Interviewer: The target is a type II toxin-antitoxin system VapC family toxin from Verrucomicrobiota.

Target sequence: MPMILLDTCTLLWLAMEPQKLSAHASTTLDQASIVWISAISAFEIAQKHAKGKLLLPLSPREWIETAMASHQLRLLPLDLESAVAAAALPNHHADPFDRLLIATAMHHQLTLVTPDPHIHAYPNLSTTW

Starting minibinder sequence: DEEARRALLGQARFVAEHVLRKNRDRLGSQDEKLFREMLRAMEDFAEEFIRVNGLKDPEKLIQETKRVFDSLIRKFR

The predicted pose of the binder on its target:
């Protein structure tokens, strides 16, 4: 039974533009036993919305709660081990939000669903798209 | 601008789903068919709104979506 973590982009697309998901990503999400989102993605969404860089039709809190209810997503808090490990990752990707997601997926043995080829390049990380 | 149209439709559908979930008690909580029919009706409304008004005022579509859906839900009192 695969356990899945969404990156922030996949979460936004799943909720509001599901046509942008690949057929394989959609099938993987349908077959997963648990679909996680990270508190890191919640922060990224809220931050971008506060900066005017992401248009949301609801407040960030309401948006996230609705997405979780609509798609049966579970929220994974950021743990100490994942936060520290993110700093030690190889330099395939500079974005700190993505590094935290990568470290979280590795620590919790989750498959990260992401369209980003730079994330797929990480060794010892299970990814799909 | 097909990408912008699809993004706006996605936002309208998301708002409709939010409104429906907040009002689940009035909808007879176990009627999944009615829930899906109301979502389809809202998608049809949003598509027609965009066809008539274009992509010029996304906030107005969101507001009208909420208004129309609130009106529909009141029919279940």
């Amino acid at each position: 039974m695969p356990m899945i973590l969404l990156d922030t982009c996949t979460l936004l697309w799943l909720a509001m533009e599901p046509q942008k998901l690949s057929a394989h990503a959609s099938t993987t999400l349908d077959q997963a036993s648990i679909v996680w989102i990270s508190a890191i993605s919640a922060f990224e969404i809220a931050q971008k919305h506060a900066k005017g860089k992401l248009l949301l039709p609801l407040s960030p809190r309401e948006w996230i709660e609705t997405a979780m209810a609509s798609h049966q997503l579970r929220l994974l808090p950021l743990d100490l081990e994942s936060a520290v490990a993110a700093a030690a990752l190889p330099n395939h990707h500079a974005d700190p939000f993505d590094r935290l997601l990568i470290a979280t997926a590795m620590h919790h043995q989750l498959t990260l669903v992401t369209p980003d080829p730079h994330i797929h390049a990480y060794p010892n990380l299970s990814t799909t798209w | 601008d097909e990408e912008a149209r699809r993004a706006l439709l996605g936002q309208a559908r998301f708002v409709a789903e939010h409104v429906l979930r907040k009002n689940r008690d009035r909808l007879g909580s176990q009627d999944e068919k009615l829930f899906r029919e109301m979502l389809r009706a809202m998608e049809d409304f949003a598509e027609e709104f965009i066809r008539v008004n274009g992509l010029k005022d996304p906030e107005k579509l969101i507001q009208e979506t909420k208004r129309v859906f609130d009106s529909l839900i009141r029919k279940f009192r």

Designer: All the structures and outcomes here are computed predictions, not measurements.

Interviewer: What happens with G10L and R13V, in the binder's first helix?

Designer: The mutant ranks lower than the start, which remains the working design. Neither can be placed reliably on the target, so no contacts explain the difference.

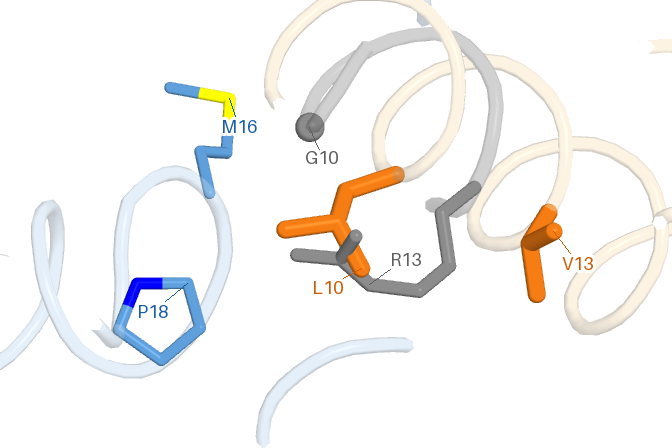
Binder replacements G10L and R13V near target M16 and P18, with old side chains gray, new ones orange and target residues blue. Dashes in these pictures mark polar contacts in a single prediction; the discussion ignores those that don't recur across predictions.

Interviewer: What about G10K with E17G, in the same helix?

Designer: That pair comes out behind in the prediction and is dropped. The binder still has no dependable position, leaving the cause unclear.

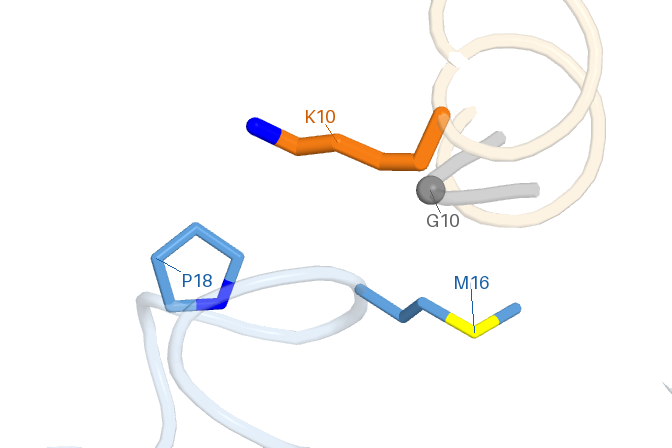
Binder replacement G10K with target M16 and P18.

Interviewer: And E17F with F49Y, in the second helix?

Designer: This is computed to be favorable, and both replacements enter the working design. The binder now has a defined pose, with its F17, on the first helix, lying against target T66, A69 and S70. Those small helical side chains plausibly offer a shallow surface that suits a ring better than a charged glutamate. Binder Y49 makes no consistent target contact, though its contribution cannot be separated.

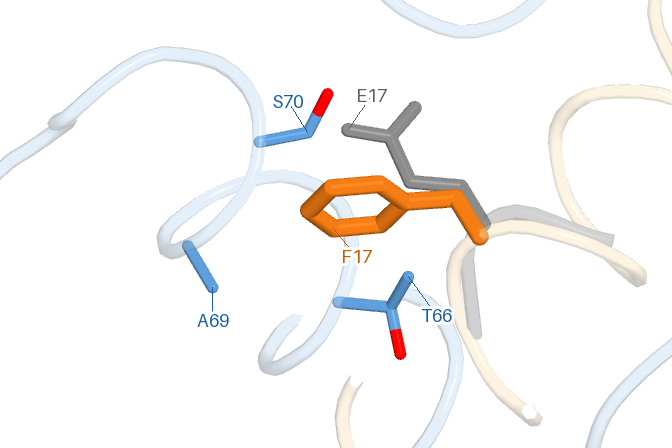
Binder replacement E17F with target T66, A69 and S70.

Interviewer: How do N53Y and D70L fare, in the second and third helices?

Designer: They rank lower, so the working design stays. Neither position keeps contact with the target before or after, and the interface doesn't explain the result.

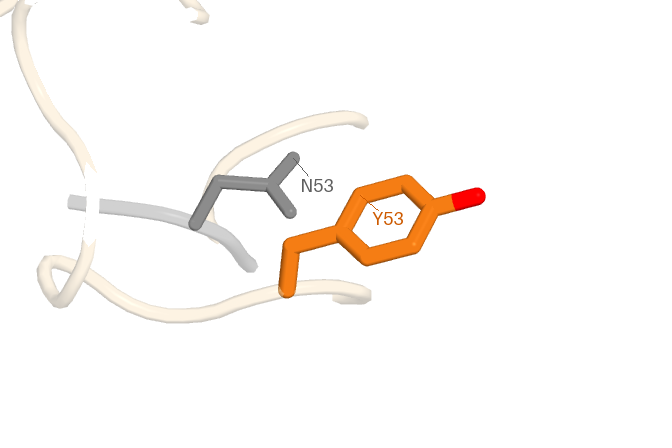
Binder replacement N53Y, with the old binder overlaid on the new pose and no target residue close enough to draw.

Interviewer: What do G10R and R21K do?

Designer: The mutant comes out behind, and its placement becomes uncertain. In the working design, binder G10 grazes target M16, while binder R21 hydrogen-bonds to target T66 and rests against A69. Arginine may crowd the space glycine leaves, or lysine may fail to reproduce the contacts at 21.

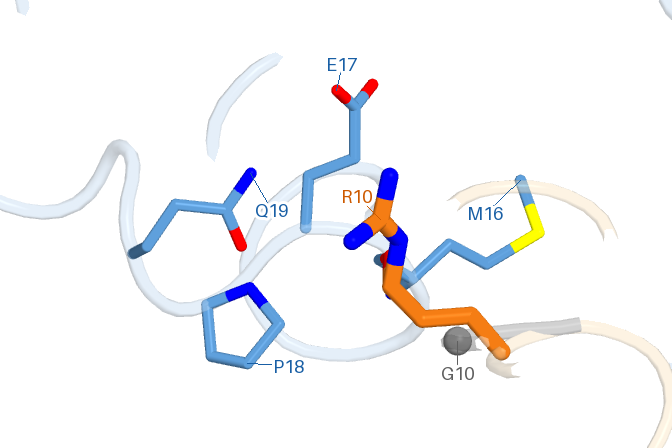
Binder replacement G10R with target M16, E17, P18 and Q19.

Interviewer: And H18S with L61V?

Designer: Together they are computed to be unfavorable, and the pose is no longer reliable. Binder H18 sits against target L58, E62 and T66, hydrogen-bonding to that threonine, and serine is probably too short to span this patch. Binder L61, in the third helix, has no lasting target contact, but changing it could affect the fold.

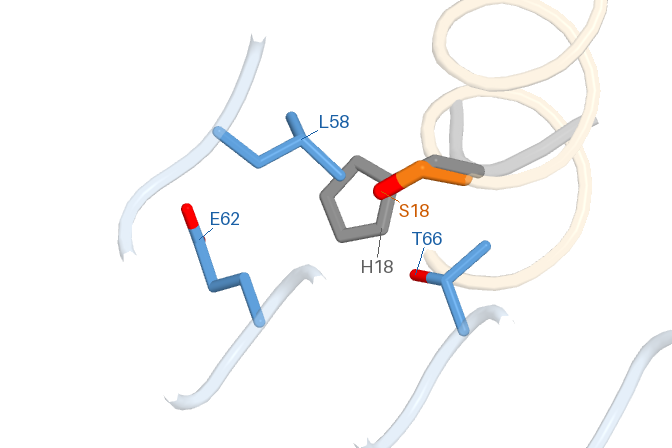
Binder replacement H18S with target L58, E62 and T66.

Interviewer: What about F14K with L55I, in the binder's loop?

Designer: This mutant ranks far lower and has no trustworthy pose. Binder F14 nestles among target A15, M16, L58, W63, T66 and A67, a largely nonpolar patch where burying lysine's charge would likely be costly. Binder L55 only brushes the target's own L55 and P57, although its replacement may also matter.

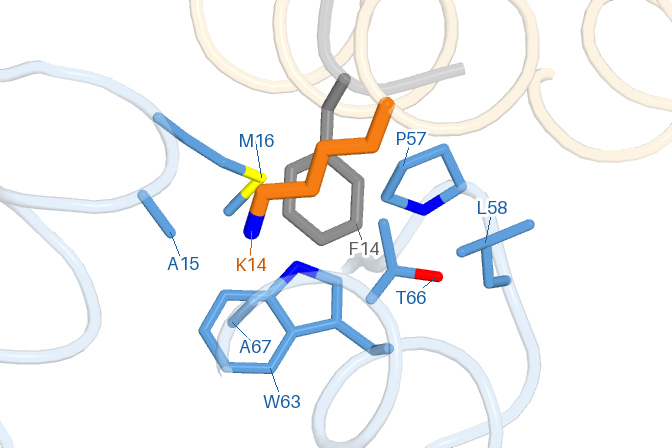
Binder replacement F14K, overlaid on the earlier pose, with target residues including M16, L58 and W63.

Interviewer: What does R21Y do on its own?

Designer: It comes out far ahead in the prediction and joins the working design. Tyrosine keeps the contact with target A69 but gives up arginine's hydrogen bond to target T66. Elsewhere, binder Q11 now meets target M16, and binder K22 forms a salt bridge with target E62. My inference is that a ring against alanine seats the whole helix better, outweighing the lost bond.

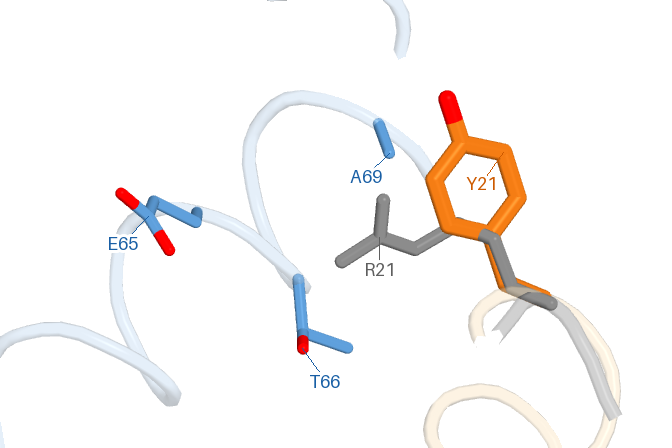
Binder replacement R21Y with target E65, T66 and A69.

Interviewer: How about A7R with F17Q?

Designer: The pair ranks lower and is not kept. Binder Q17 hydrogen-bonds to target S70 in place of the ring's broader packing. Binder A7 lightly touches target E17, whereas arginine there sits near the positive target K20. Binder E3 also approaches the negative target E17, and the new contacts of binder Q11 and K22 disappear. Both repulsion and lost packing could contribute.

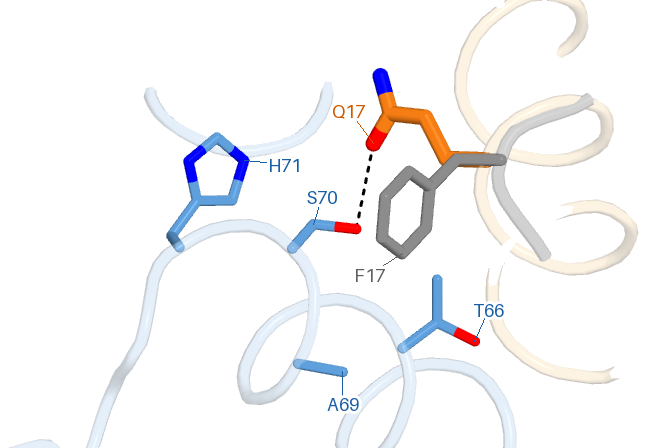
Binder replacement F17Q with target T66, A69, S70 and H71.

Interviewer: And K22L with I62M?

Designer: That is computed to be strongly unfavorable, with no reliable placement. Leucine cannot make the salt bridge from binder K22 to target E62. Binder I62, in the third helix, leans on target L58, where flexible methionine may fit less well. Either change could be responsible.

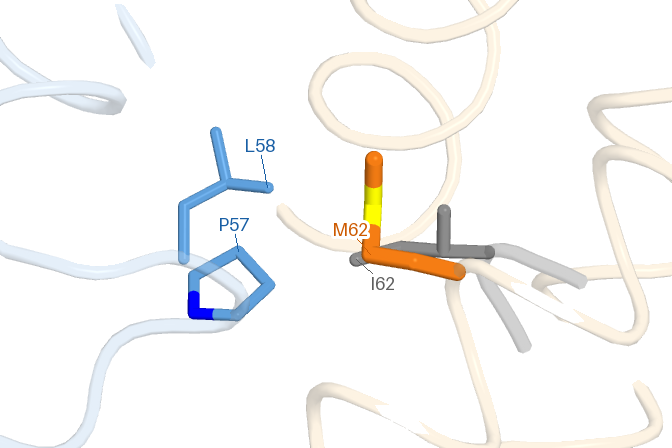
Binder replacement I62M with target P57 and L58.

Interviewer: What happens with F17E and Y21R, which restore the starting residues there?

Designer: The mutant falls far behind in the prediction. Both side chains hydrogen-bond to target S70, and the arginine also rests against it, but neither covers target A69. Binder I62 gains target P57, while binder Q11, K22 and L55 lose their contacts with target M16, E62 and L55, respectively. This stretch of target helix seems to favor aromatic packing over added hydrogen bonds.

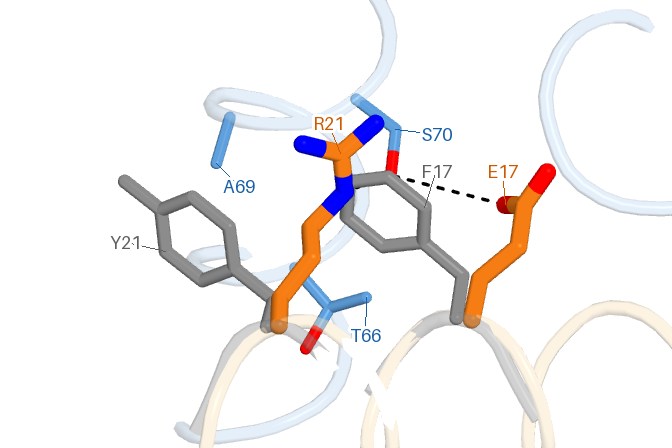
Binder replacements F17E and Y21R with target T66, A69 and S70.

Interviewer: And F14L with F17K?

Designer: They rank far lower, so the working design is unchanged. Binder L14 retains target A15, L58 and W63 but loses M16, T66 and A67. Binder K17 merely skims target T66, S70 and H71. Although binder Y21 gains target S70, the salt bridge from binder K22 goes. Thinner packing at both replaced positions is a plausible cause.

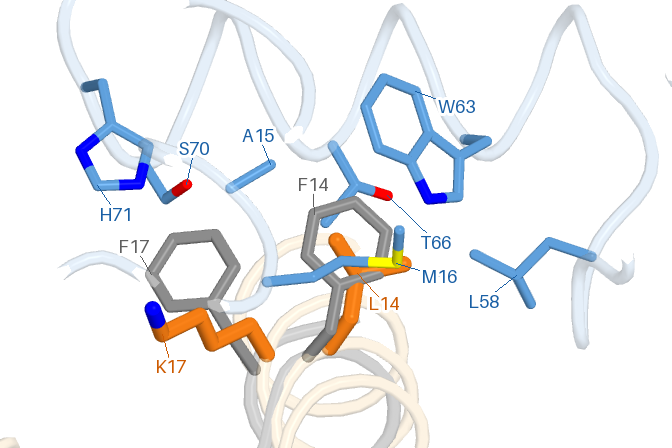
Binder replacements F14L and F17K with target residues including A15, L58, W63, T66 and S70.

Interviewer: What about F14I with N53Y?

Designer: This mutant ranks higher and becomes the working design. Binder I14 contacts target W63, T66 and A67, a smaller footprint than phenylalanine's. Binder Q11 gains a hydrogen bond to target W63, and binder R13 settles against target P18, while binder H18 and K22 lose target E62. Compact, branched isoleucine may let its neighbors fit differently. Binder Y53 has no consistent target contact, but neither replacement is tested alone, so the gain belongs to the pair.

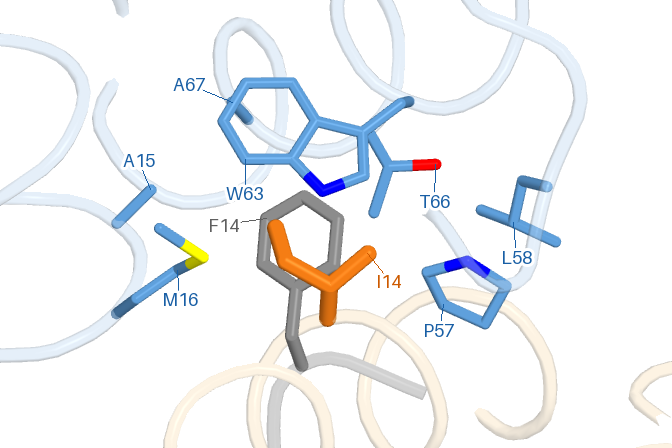
Binder replacement F14I with target residues including W63, T66 and A67.

Interviewer: How do A7K and L55Y fare?

Designer: They come out far behind and are discarded. Binder K7 lies against target E17, where alanine only grazes M16 and E17. Binder Y55 contacts target L55 and P57, as leucine does. Binder I14 trades target A67 for A15, and binder H18 regains target E62, but binder R13 loses target P18 and binder P58 loses target P57. The larger side chains may shift the binder, though the contacts don't clearly explain so large a drop.

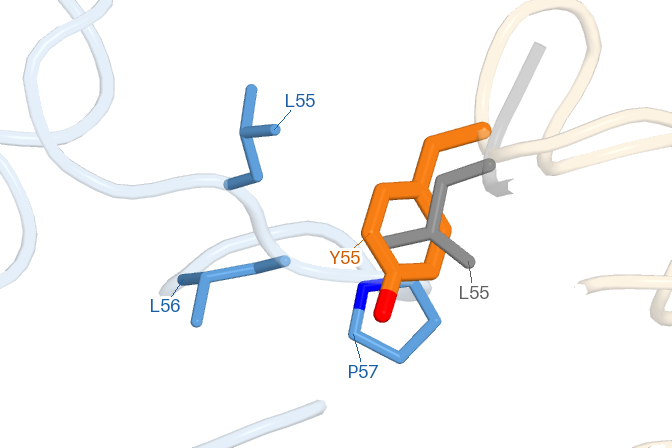
Binder replacement L55Y with target L55, L56 and P57.

Interviewer: What does V68I do, in the third helix?

Designer: It is computed to be unfavorable, so valine stays. Neither side chain engages the target consistently. The extra methyl group might disturb the binder's own packing, but the contacts give no answer.

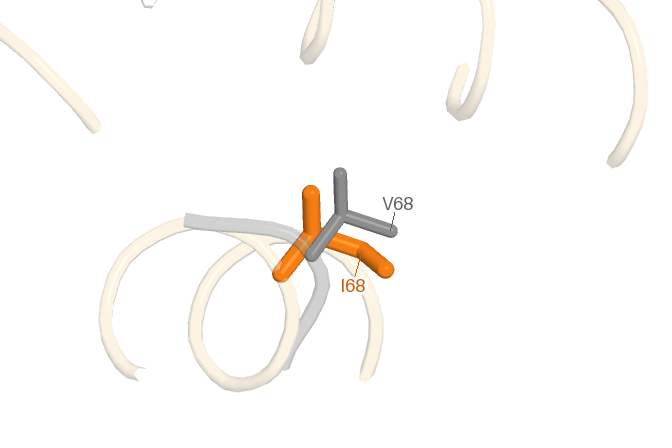
Binder replacement V68I, with no target residue close enough to draw.

Interviewer: And H18E with L55M?

Designer: The mutant ranks far lower, and its pose becomes uncertain. In the working design, binder H18 rests on target L58, and binder L55 on target L55 and P57. Glutamate would bring a negative charge beside target L58 and near target E62, which may be costly. Methionine may also fit the target's loop less well.

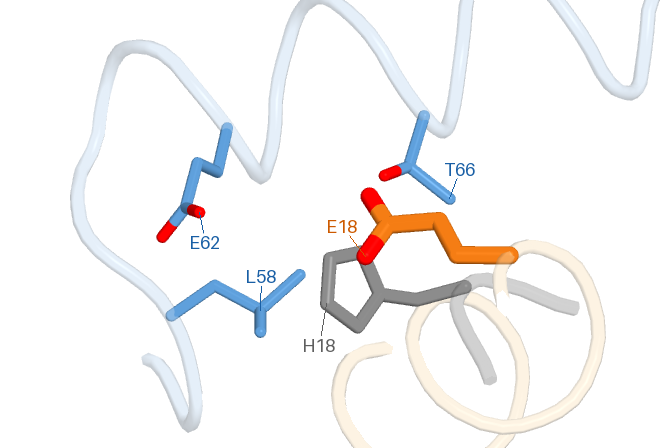
Binder replacement H18E, overlaid on the earlier pose, with target L58, E62 and T66.

Interviewer: Which design is best overall?

Designer: The one carrying F14I, E17F, R21Y, F49Y and N53Y. It ranks far higher than the start, and its interface is predicted with confidence.

Its sequence is: DEEARRALLGQARIVAFHVLYKNRDRLGSQDEKLFREMLRAMEDFAEEYIRVYGLKDPEKLIQETKRVFDSLIRKFR

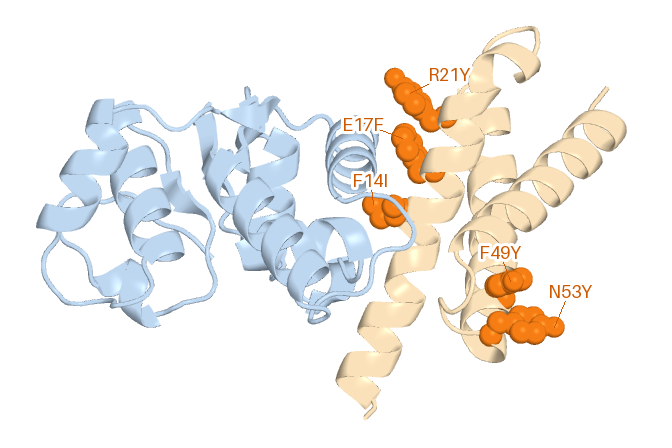
The whole final complex, with the target pale blue, the binder pale orange and side chains that differ from the start as orange spheres.

Interviewer: What does this target want from a binder?

Designer: The predictions favor a first helix that lays a hydrophobic face along the target's helix: isoleucine at binder 14 against target W63, T66 and A67, phenylalanine at 17 across target T66, A69 and S70, and tyrosine at 21 on target A69. Only that tyrosine's benefit is shown in isolation.

Polar side chains support this face. Binder Q11 hydrogen-bonds to target W63 and the backbone of target L55, binder R13 bonds to the backbone of target A15, and binder E3 forms a salt bridge with target K20. The target's loop residues L55, P57 and L58 are covered by the binder's nonpolar L8, V15, L55, P58 and I62, along with its H18.

The predictions disfavor mutants with charge at binder 14 or 17, glutamine at 17, serine or glutamate at 18, arginine in place of tyrosine at 21, or long basic side chains at 7 or 10. Most of those warnings come from paired replacements, so they are less certain for any single position.